# Nanobody substitutions at the interface with a bacterial acetyltransferase

The target is a bacterial acetyltransferase.

Target sequence: MKNNKDENYNYHEMKDYVFIGAYEGADCIGLAILTPVFNPCLFLYDLKVKCKMRGKGIGKQLIKASYQYAIANGYAGLYTVGQDNNLNACLFYLACGFEIGGLDTKIYENTKQSGKFDITFYMH

Starting nanobody, numbered sequentially along the chain: QVQLQESGGGLVQAGGSLRLSCAASGTSRPIRRMGWYRQAPGKERELVASIDLIGRTNYADSVKGRFTISRDNAKNTVYLQMNSLKPEDTAVYYCAVRLAIALNDDDDFDYWGQGTQVTVSS

A model of the two together, with the target as the first chain:
């Protein structure tokens, strides 16, 4: 595992994924999982912050660390997807510096999620 | 739209083996979870096995030790190796996938295949 600074973050690289952890001492209090895809940007696959640690900016710090990792490794930035039914996630992405790059109103047609939309967020 | 193409079903004698494959196409977004469900006549569809993008697996108790799920992320393809098959394994087997969305961790699947018949004769 790597620690980018004395700020509580570690990188853990597996074959197809990058794990970036936020720590309070030895305790992992947040995790970002990144994966390369067919896109110049690195995909934010997962982001978790312990329930008791939410509201303290840990998610934003994980996004910042993820972005720096992506740029340092030759990616154009980050991208991720939010759904229209999860406003809090979409507002969080905007607050972190993501910009809306696309909308897909048809992706879930003829599925159990019919009527939902995907919103594509980019950070360059 | 995501499209799922299943293959590998058929007729086999008890004790035999089959390997199911399902290739997903039509999306550039990672597939968080891929899985196999089965439905025998007169029964509800049940989970057989699932696997996520980082290789974590889940199996129904009735197939543990006999079935192995795996995936090839480069091909967006999921496999089900079925060994020591029993007549009770006879069913239509359905491929299912869940697209990756960060900050949203439900267990539902977005897309389903048309199914492939597996018939195990005694």
């Amino acid at each position: 595992m790597k620690n980018n600074k004395d700020e509580n973050y570690n990188y853990h690289e597996m074959k197809d994924y990058v794990f970036i952890g936020a720590y309070e001492g030895a305790d992992c209090i947040g995790l970002a999982i990144l994966t390369p895809v067919f896109n110049p940007c690195l995909f934010l696959y997962d982001l978790k912050v312990k329930c008791k640690m939410r509201g303290k900016g840990i998610g934003k710090q994980l996004i910042k660390a993820s972005y720096q990792y992506a740029i340092a490794n030759g990616y154009a930035g980050l991208y991720t997807v939010g759904q229209d039914n999860n406003l809090n996630a979409c507002l969080f992405y905007l607050a972190c510096g993501f910009e809306i790059g696309g909308l897909d109103t048809k992706i879930y047609e003829n599925t159990k999620q019919s009527g939902k939309f995907d919103i594509t967020f980019y950070m360059h | 739209q995501v499209q799922l193409q299943e293959s590998g079903g058929g007729l086999v004698q008890a004790g035999g083996s089959l390997r199911l494959s399902c290739a997903a196409s039509g999306t550039s977004r990672p597939i968080r979870r891929m899985g196999w469900y089965r439905q025998a006549p007169g029964k509800e569809r049940e989970l057989v096995a699932s696997i996520d993008l980082i290789g974590r697996t889940n199996y129904a108790d009735s197939v543990k030790g006999r079935f192995t799920i795996s995936r090839d992320n480069a091909k967006n393809t999921v496999y089900l190796q079925m060994n020591s098959l029993k007549p009770e394994d006879t069913a239509v087997y359905y491929c299912a996938v869940r697209l990756a969305i960060a900050l949203n961790d439900d267990d539902d699947f977005d897309y389903w295949g048309q199914g492939t018949q597996v018939t195990v004769s005694s």

All structures and binding outcomes here are computed predictions, and none comes from an experiment.

## The CDR3 tip and the surface around target Y45

Trial 1 substitutes L to I at position 103 of the binder, in CDR3, and predicted binding is essentially unchanged. Both side chains rest against target L47, A89, F92 and Y93, a hydrophobic, mostly helical patch. Hydrogen bonds to target N86 and Q83 disappear, perhaps offset by a salt bridge from binder R32 to target D46 and a backbone hydrogen bond from binder A102 to target L47. The starting design remains the baseline.

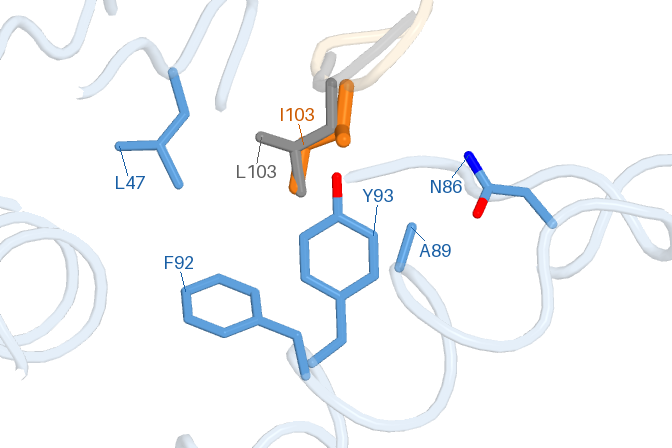
L to I at position 103, with the old side chain gray, the new one orange, and target L47, N86, A89, F92 and Y93 blue. In every panel, a dashed line is a polar contact in that particular model; the text goes by what most predictions agree on, which may be fewer bonds.

Trial 2 combines P to I at position 30, D to N at position 52 and L to Y at position 53, and is predicted to diminish binding. In the baseline, binder P30 meets target V37 and F43, binder L53 meets target Y17 and Y45, and binder D52 has no stable partner. The variant cannot be placed reliably, and no single substitution can be blamed.

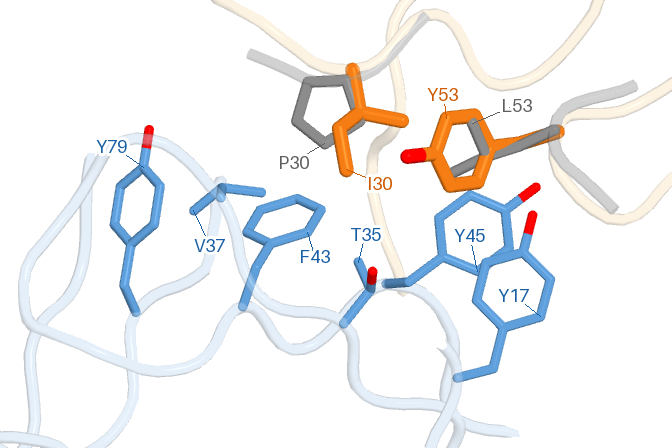
P to I at position 30 and L to Y at position 53, near target Y17, V37, F43 and Y45.

Trial 3, L to M at position 53 in CDR2, leaves predicted binding about level. Methionine, also flexible and hydrophobic, keeps leucine's contacts with target Y17 and Y45. It is not retained.

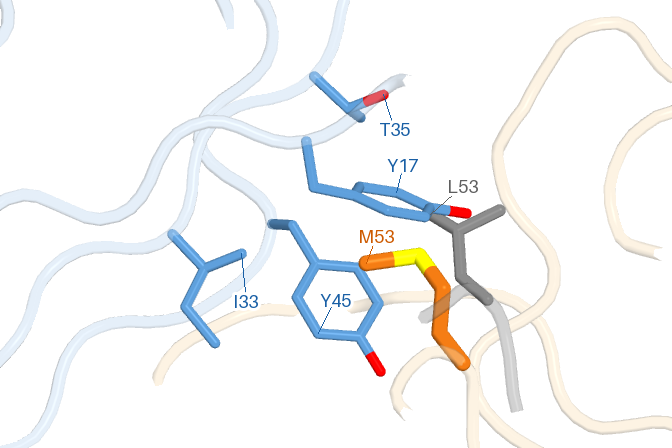
L to M at position 53, beside target Y17 and Y45.

In trial 4, P to V at position 30 in CDR1 is predicted to boost binding. Valine keeps target F43 and exchanges V37 for Y45. Binder I101 gains contact with target V81, while binder R29 loses target F43 and Y108. Removing proline's backbone constraint may let the loop settle better against the aromatic rings. This design becomes the baseline.

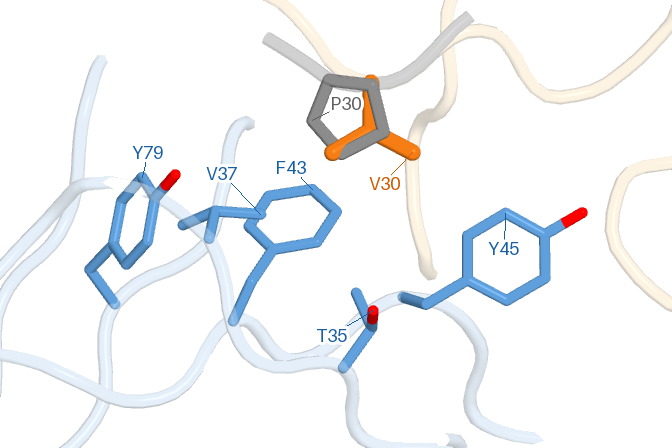
P to V at position 30, with target V37, F43 and Y45.

Trial 5 repeats L to I at position 103, now alongside binder V30, and is predicted to boost binding. Both residues touch target L47, A89, F92 and Y93, so the contacts do not explain the gain. The contrast with trial 1 suggests that a substitution's value depends on the rest of the binder. I103 is carried forward.

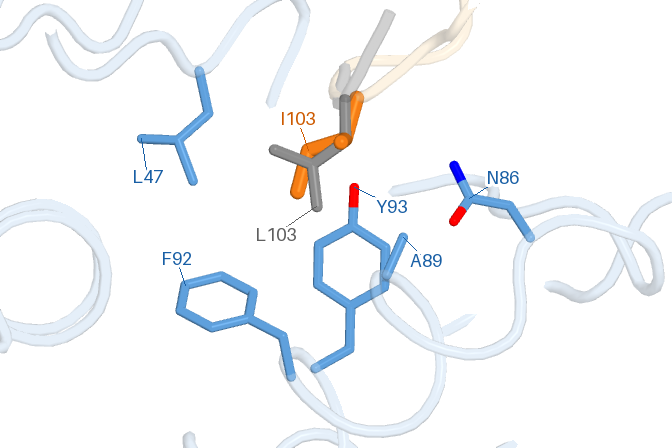
L to I at position 103, among target L47, A89, F92 and Y93.

## CDR3 and the surface around target V81

Trial 6 makes R to N at position 29, D to S at position 52 and Y to V at position 111, which together are predicted to diminish binding sharply. In the baseline, binder R29 lies against target V81 and I107 and forms a salt bridge with target D118. Binder Y111 engages target I107 and T111, while binder D52 only grazes target Y45. No dependable bound arrangement emerges, and this trial cannot separate the three effects.

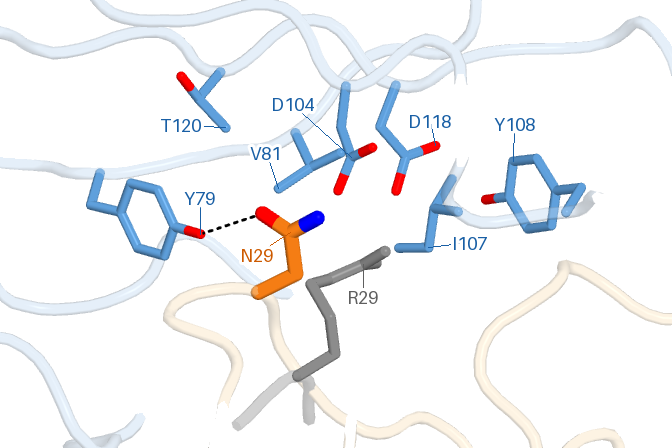
R to N at position 29, near target V81, I107 and D118.

Trial 7, I to E at position 101 in CDR3, has little effect on predicted binding. Isoleucine contacts target V81 and Q83, whereas glutamate lies along G82 and Q83 and hydrogen bonds to the Q83 backbone. This bond and a new salt bridge from binder D110 to target K116 may compensate for lost hydrophobic contact, although binder R98 also brings a like charge near that lysine. The baseline keeps I101.

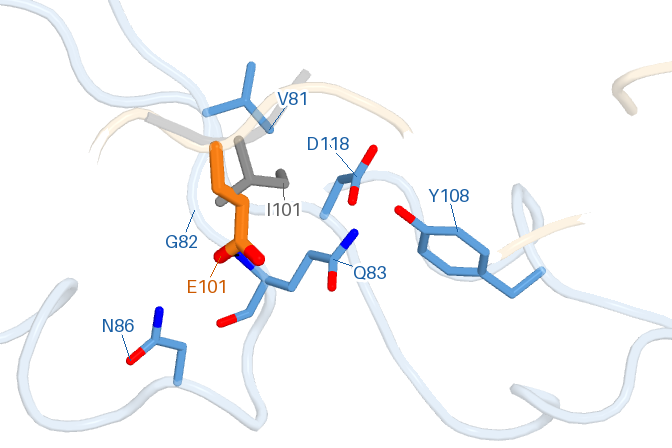
I to E at position 101, with target V81, G82 and Q83.

In trial 8, R to L at position 29 in CDR1 is predicted to diminish binding greatly. Leucine could in principle mimic arginine's nonpolar contact with target V81 and I107, but it cannot pair with D118. The binder's placement becomes uncertain, suggesting that hydrophobicity alone is insufficient here.

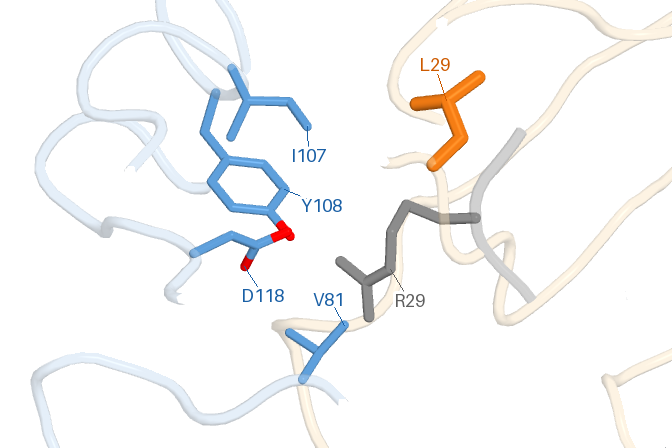
R to L at position 29, beside target V81, I107 and D118.

Trial 9 substitutes I to N at position 101, and predicted binding is strongly diminished. Where isoleucine sits firmly against target V81 and Q83, asparagine only brushes them, along with Y108 and D118. Since glutamate is tolerated, polarity alone is an unlikely cause. Asparagine may lack both isoleucine's nonpolar surface and glutamate's reach.

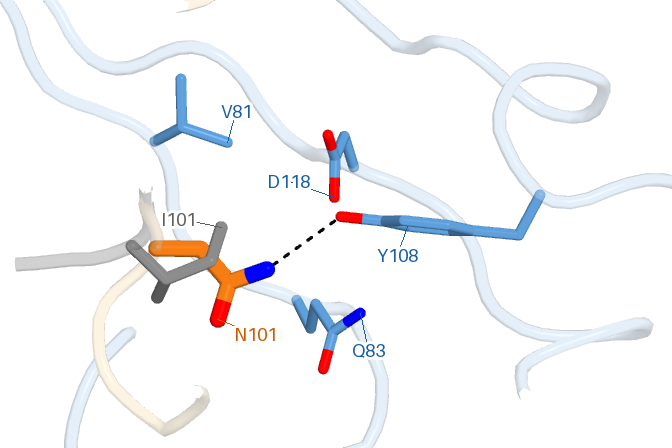
I to N at position 101, with target V81, Q83, Y108 and D118.

R to E at position 29, in trial 10, is predicted to diminish binding severely. The variant has no reliable docked position. Glutamate reverses the charge facing target D118, so repulsion plausibly replaces the salt bridge.

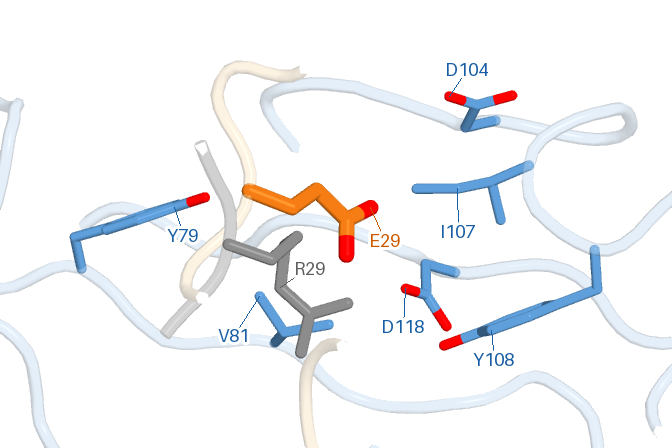
R to E at position 29, near target V81, D104, I107 and D118.

Trial 11, D to K at position 108 in CDR3, is roughly neutral for predicted binding. Aspartate skims target K112, and lysine skims target Q113. The binder shifts, and its Q1 gains a hydrogen bond to the backbone of target K106. Position 108 seems too peripheral for its charge to matter much, and the baseline stands.

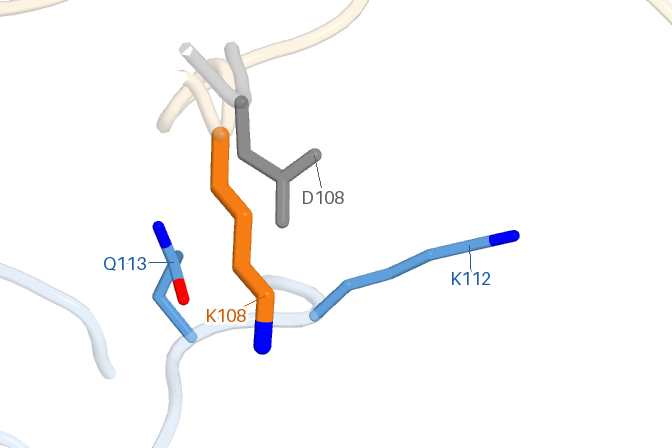
D to K at position 108, beside target K112 and Q113.

In trial 12, I to Y at position 103 is predicted to diminish binding. Tyrosine gives up the patch of target L47, A89, F92 and Y93 for a glancing contact with N86. Elsewhere, new hydrogen bonds to target Y45 accompany the loss of binder L53's hold on target Y17. The patch accepts leucine and isoleucine, so a larger ring with a polar tip probably fits it poorly.

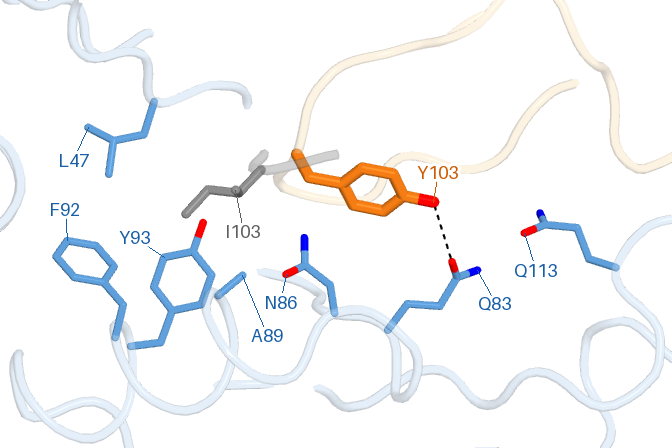
I to Y at position 103, with target L47, N86, A89, F92 and Y93.

Trial 13 substitutes R to D at position 29, which is predicted to diminish binding by a wide margin. Short, acidic aspartate cannot replace the salt bridge to target D118, and the complex is no longer modelled with confidence. Together with leucine and glutamate, it points to a need for arginine's positive charge, its length, or both.

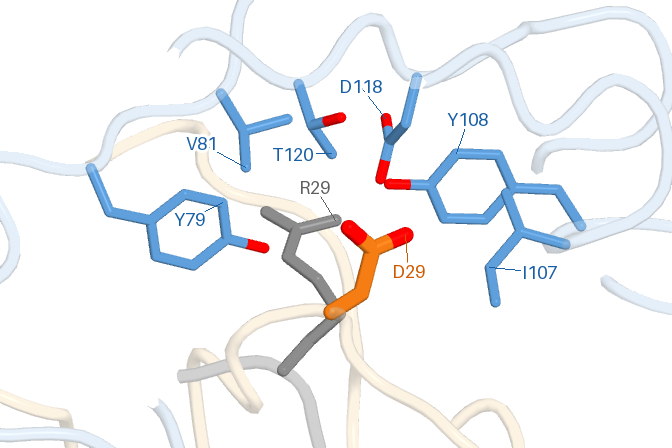
R to D at position 29, near target V81, I107 and D118.

With Y to R at position 111 in CDR3, trial 14 shows diminished predicted binding. Arginine preserves the hydrogen bond to the backbone of target I107 but loses contact with T111. The flat ring of tyrosine therefore appears to contribute beyond that bond, and the baseline keeps it.

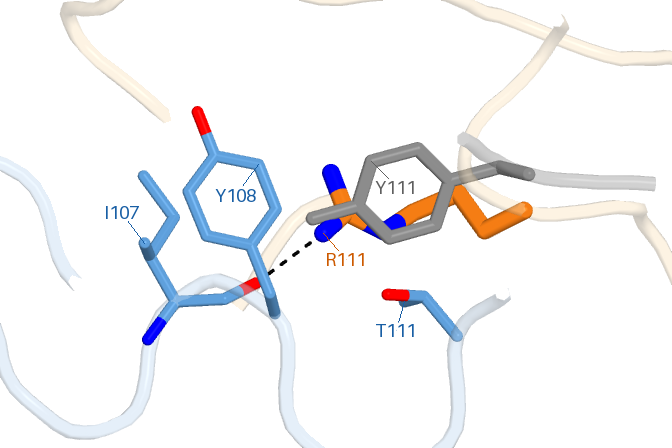
Y to R at position 111, with target I107, Y108 and T111.

## The strands carrying target Y17 and Y45

Trial 15, R to L at position 32 in CDR1, is predicted to diminish binding steeply. Arginine lies against target Y45, hydrogen bonds to its backbone and forms a salt bridge with D46. A leucine side chain can supply neither polar interaction, which may be why the variant has no convincing placement.

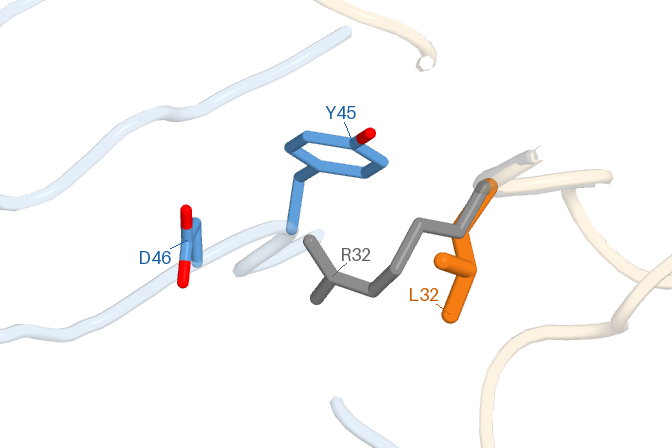
R to L at position 32, overlaid on the baseline's pose beside target Y45 and D46.

In trial 16, L to I at position 53 is predicted to diminish binding. Both residues contact target Y17 and Y45 and make a backbone hydrogen bond to Y17, so the contacts offer no explanation. Because methionine is tolerated in the starting design, isoleucine's branching next to the backbone is one possible cause.

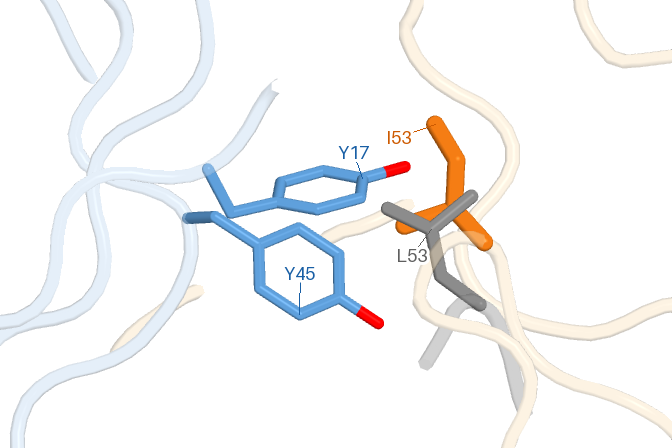
L to I at position 53, with target Y17 and Y45.

Trial 17 combines I to L at position 54, R to Y at position 56 and D to T at position 107, and is predicted to boost binding. Binder L54 keeps the contacts with target Y17 and F19, and binder R32 gains a hydrogen bond to target Y45. Neither Y56 nor T107 of the binder steadily touches the target, but replacing R56 removes a positive charge near target K48. Reduced repulsion is a plausible contributor, though no substitution is tested alone. All three enter the baseline.

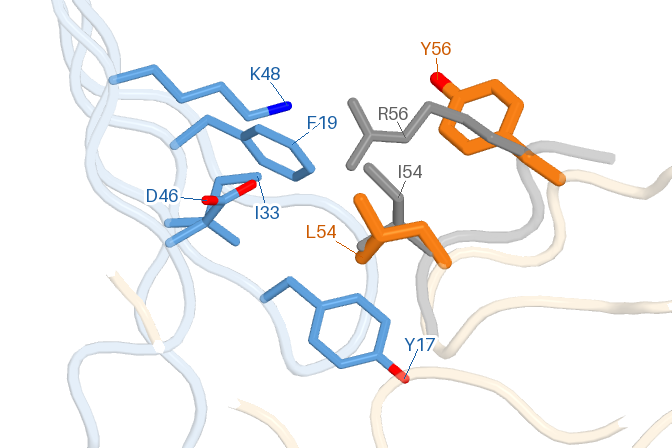
I to L at position 54 and R to Y at position 56, near target Y17, F19 and K48.

Trial 18 combines L to D at position 53, L to I at position 99 and N to I at position 104, and is predicted to diminish binding greatly. In the baseline, binder L53 meets target Y17 and Y45, binder L99 meets target I107, and binder N104 lightly touches target N86. The variant's position on the target is unresolved. A charge against the tyrosine rings may be costly, but the other substitutions could also be responsible.

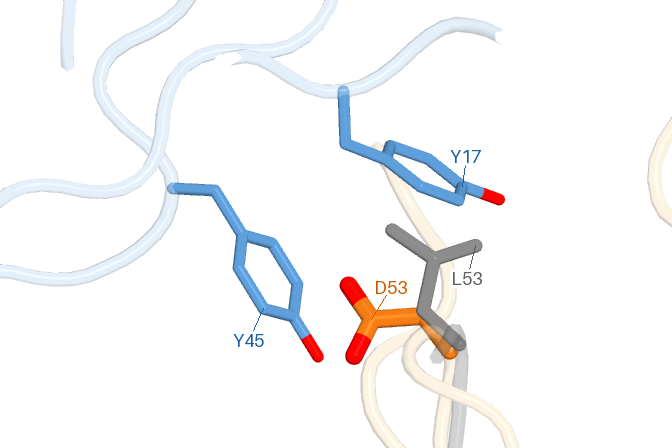
L to D at position 53, overlaid on the baseline's pose beside target Y17 and Y45.

## The whole interface

The best design comes from trial 17 and differs from the start by V30, L54, Y56, I103 and T107. Together these are predicted to boost binding greatly, with moderate confidence in the modelled interface.

Final nanobody: QVQLQESGGGLVQAGGSLRLSCAASGTSRVIRRMGWYRQAPGKERELVASIDLLGYTNYADSVKGRFTISRDNAKNTVYLQMNSLKPEDTAVYYCAVRLAIAINDDTDFDYWGQGTQVTVSS

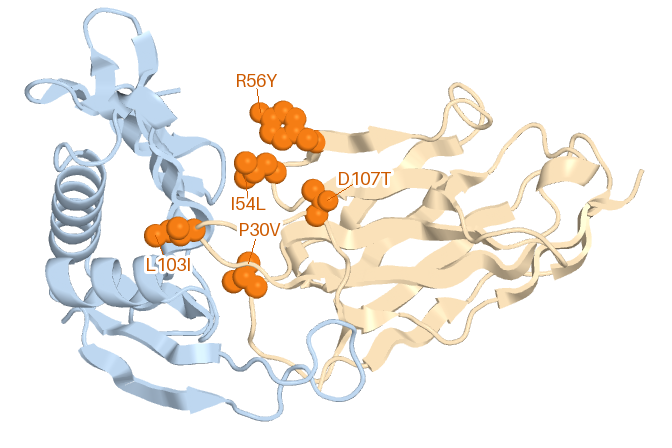
The final complex, with the target pale blue, the binder pale orange and the side chains that differ from the start as orange spheres.

The predictions favor arginine at binder positions 29 and 32, the first pairing with target D118 and the second engaging target Y45 next to acidic D46. They also favor aliphatic side chains on the target's aromatic surfaces: binder V30 against F43 and Y45, leucine or methionine at position 53 against Y17 and Y45, and leucine or isoleucine at position 54 against Y17 and F19.

In CDR3, the predictions favor isoleucine at position 103, alongside binder V30, for the patch around target F92, and tyrosine at position 111 for target I107 and T111. Position 101 appears to need firm contact around target Q83, which isoleucine or glutamate supplies.

The binder choices to avoid, on these predictions, are leucine or an acidic residue at position 29, leucine at 32, isoleucine at 53, asparagine at 101, tyrosine at 103 and arginine at 111. More tentatively, they disfavor a positive charge near target K48.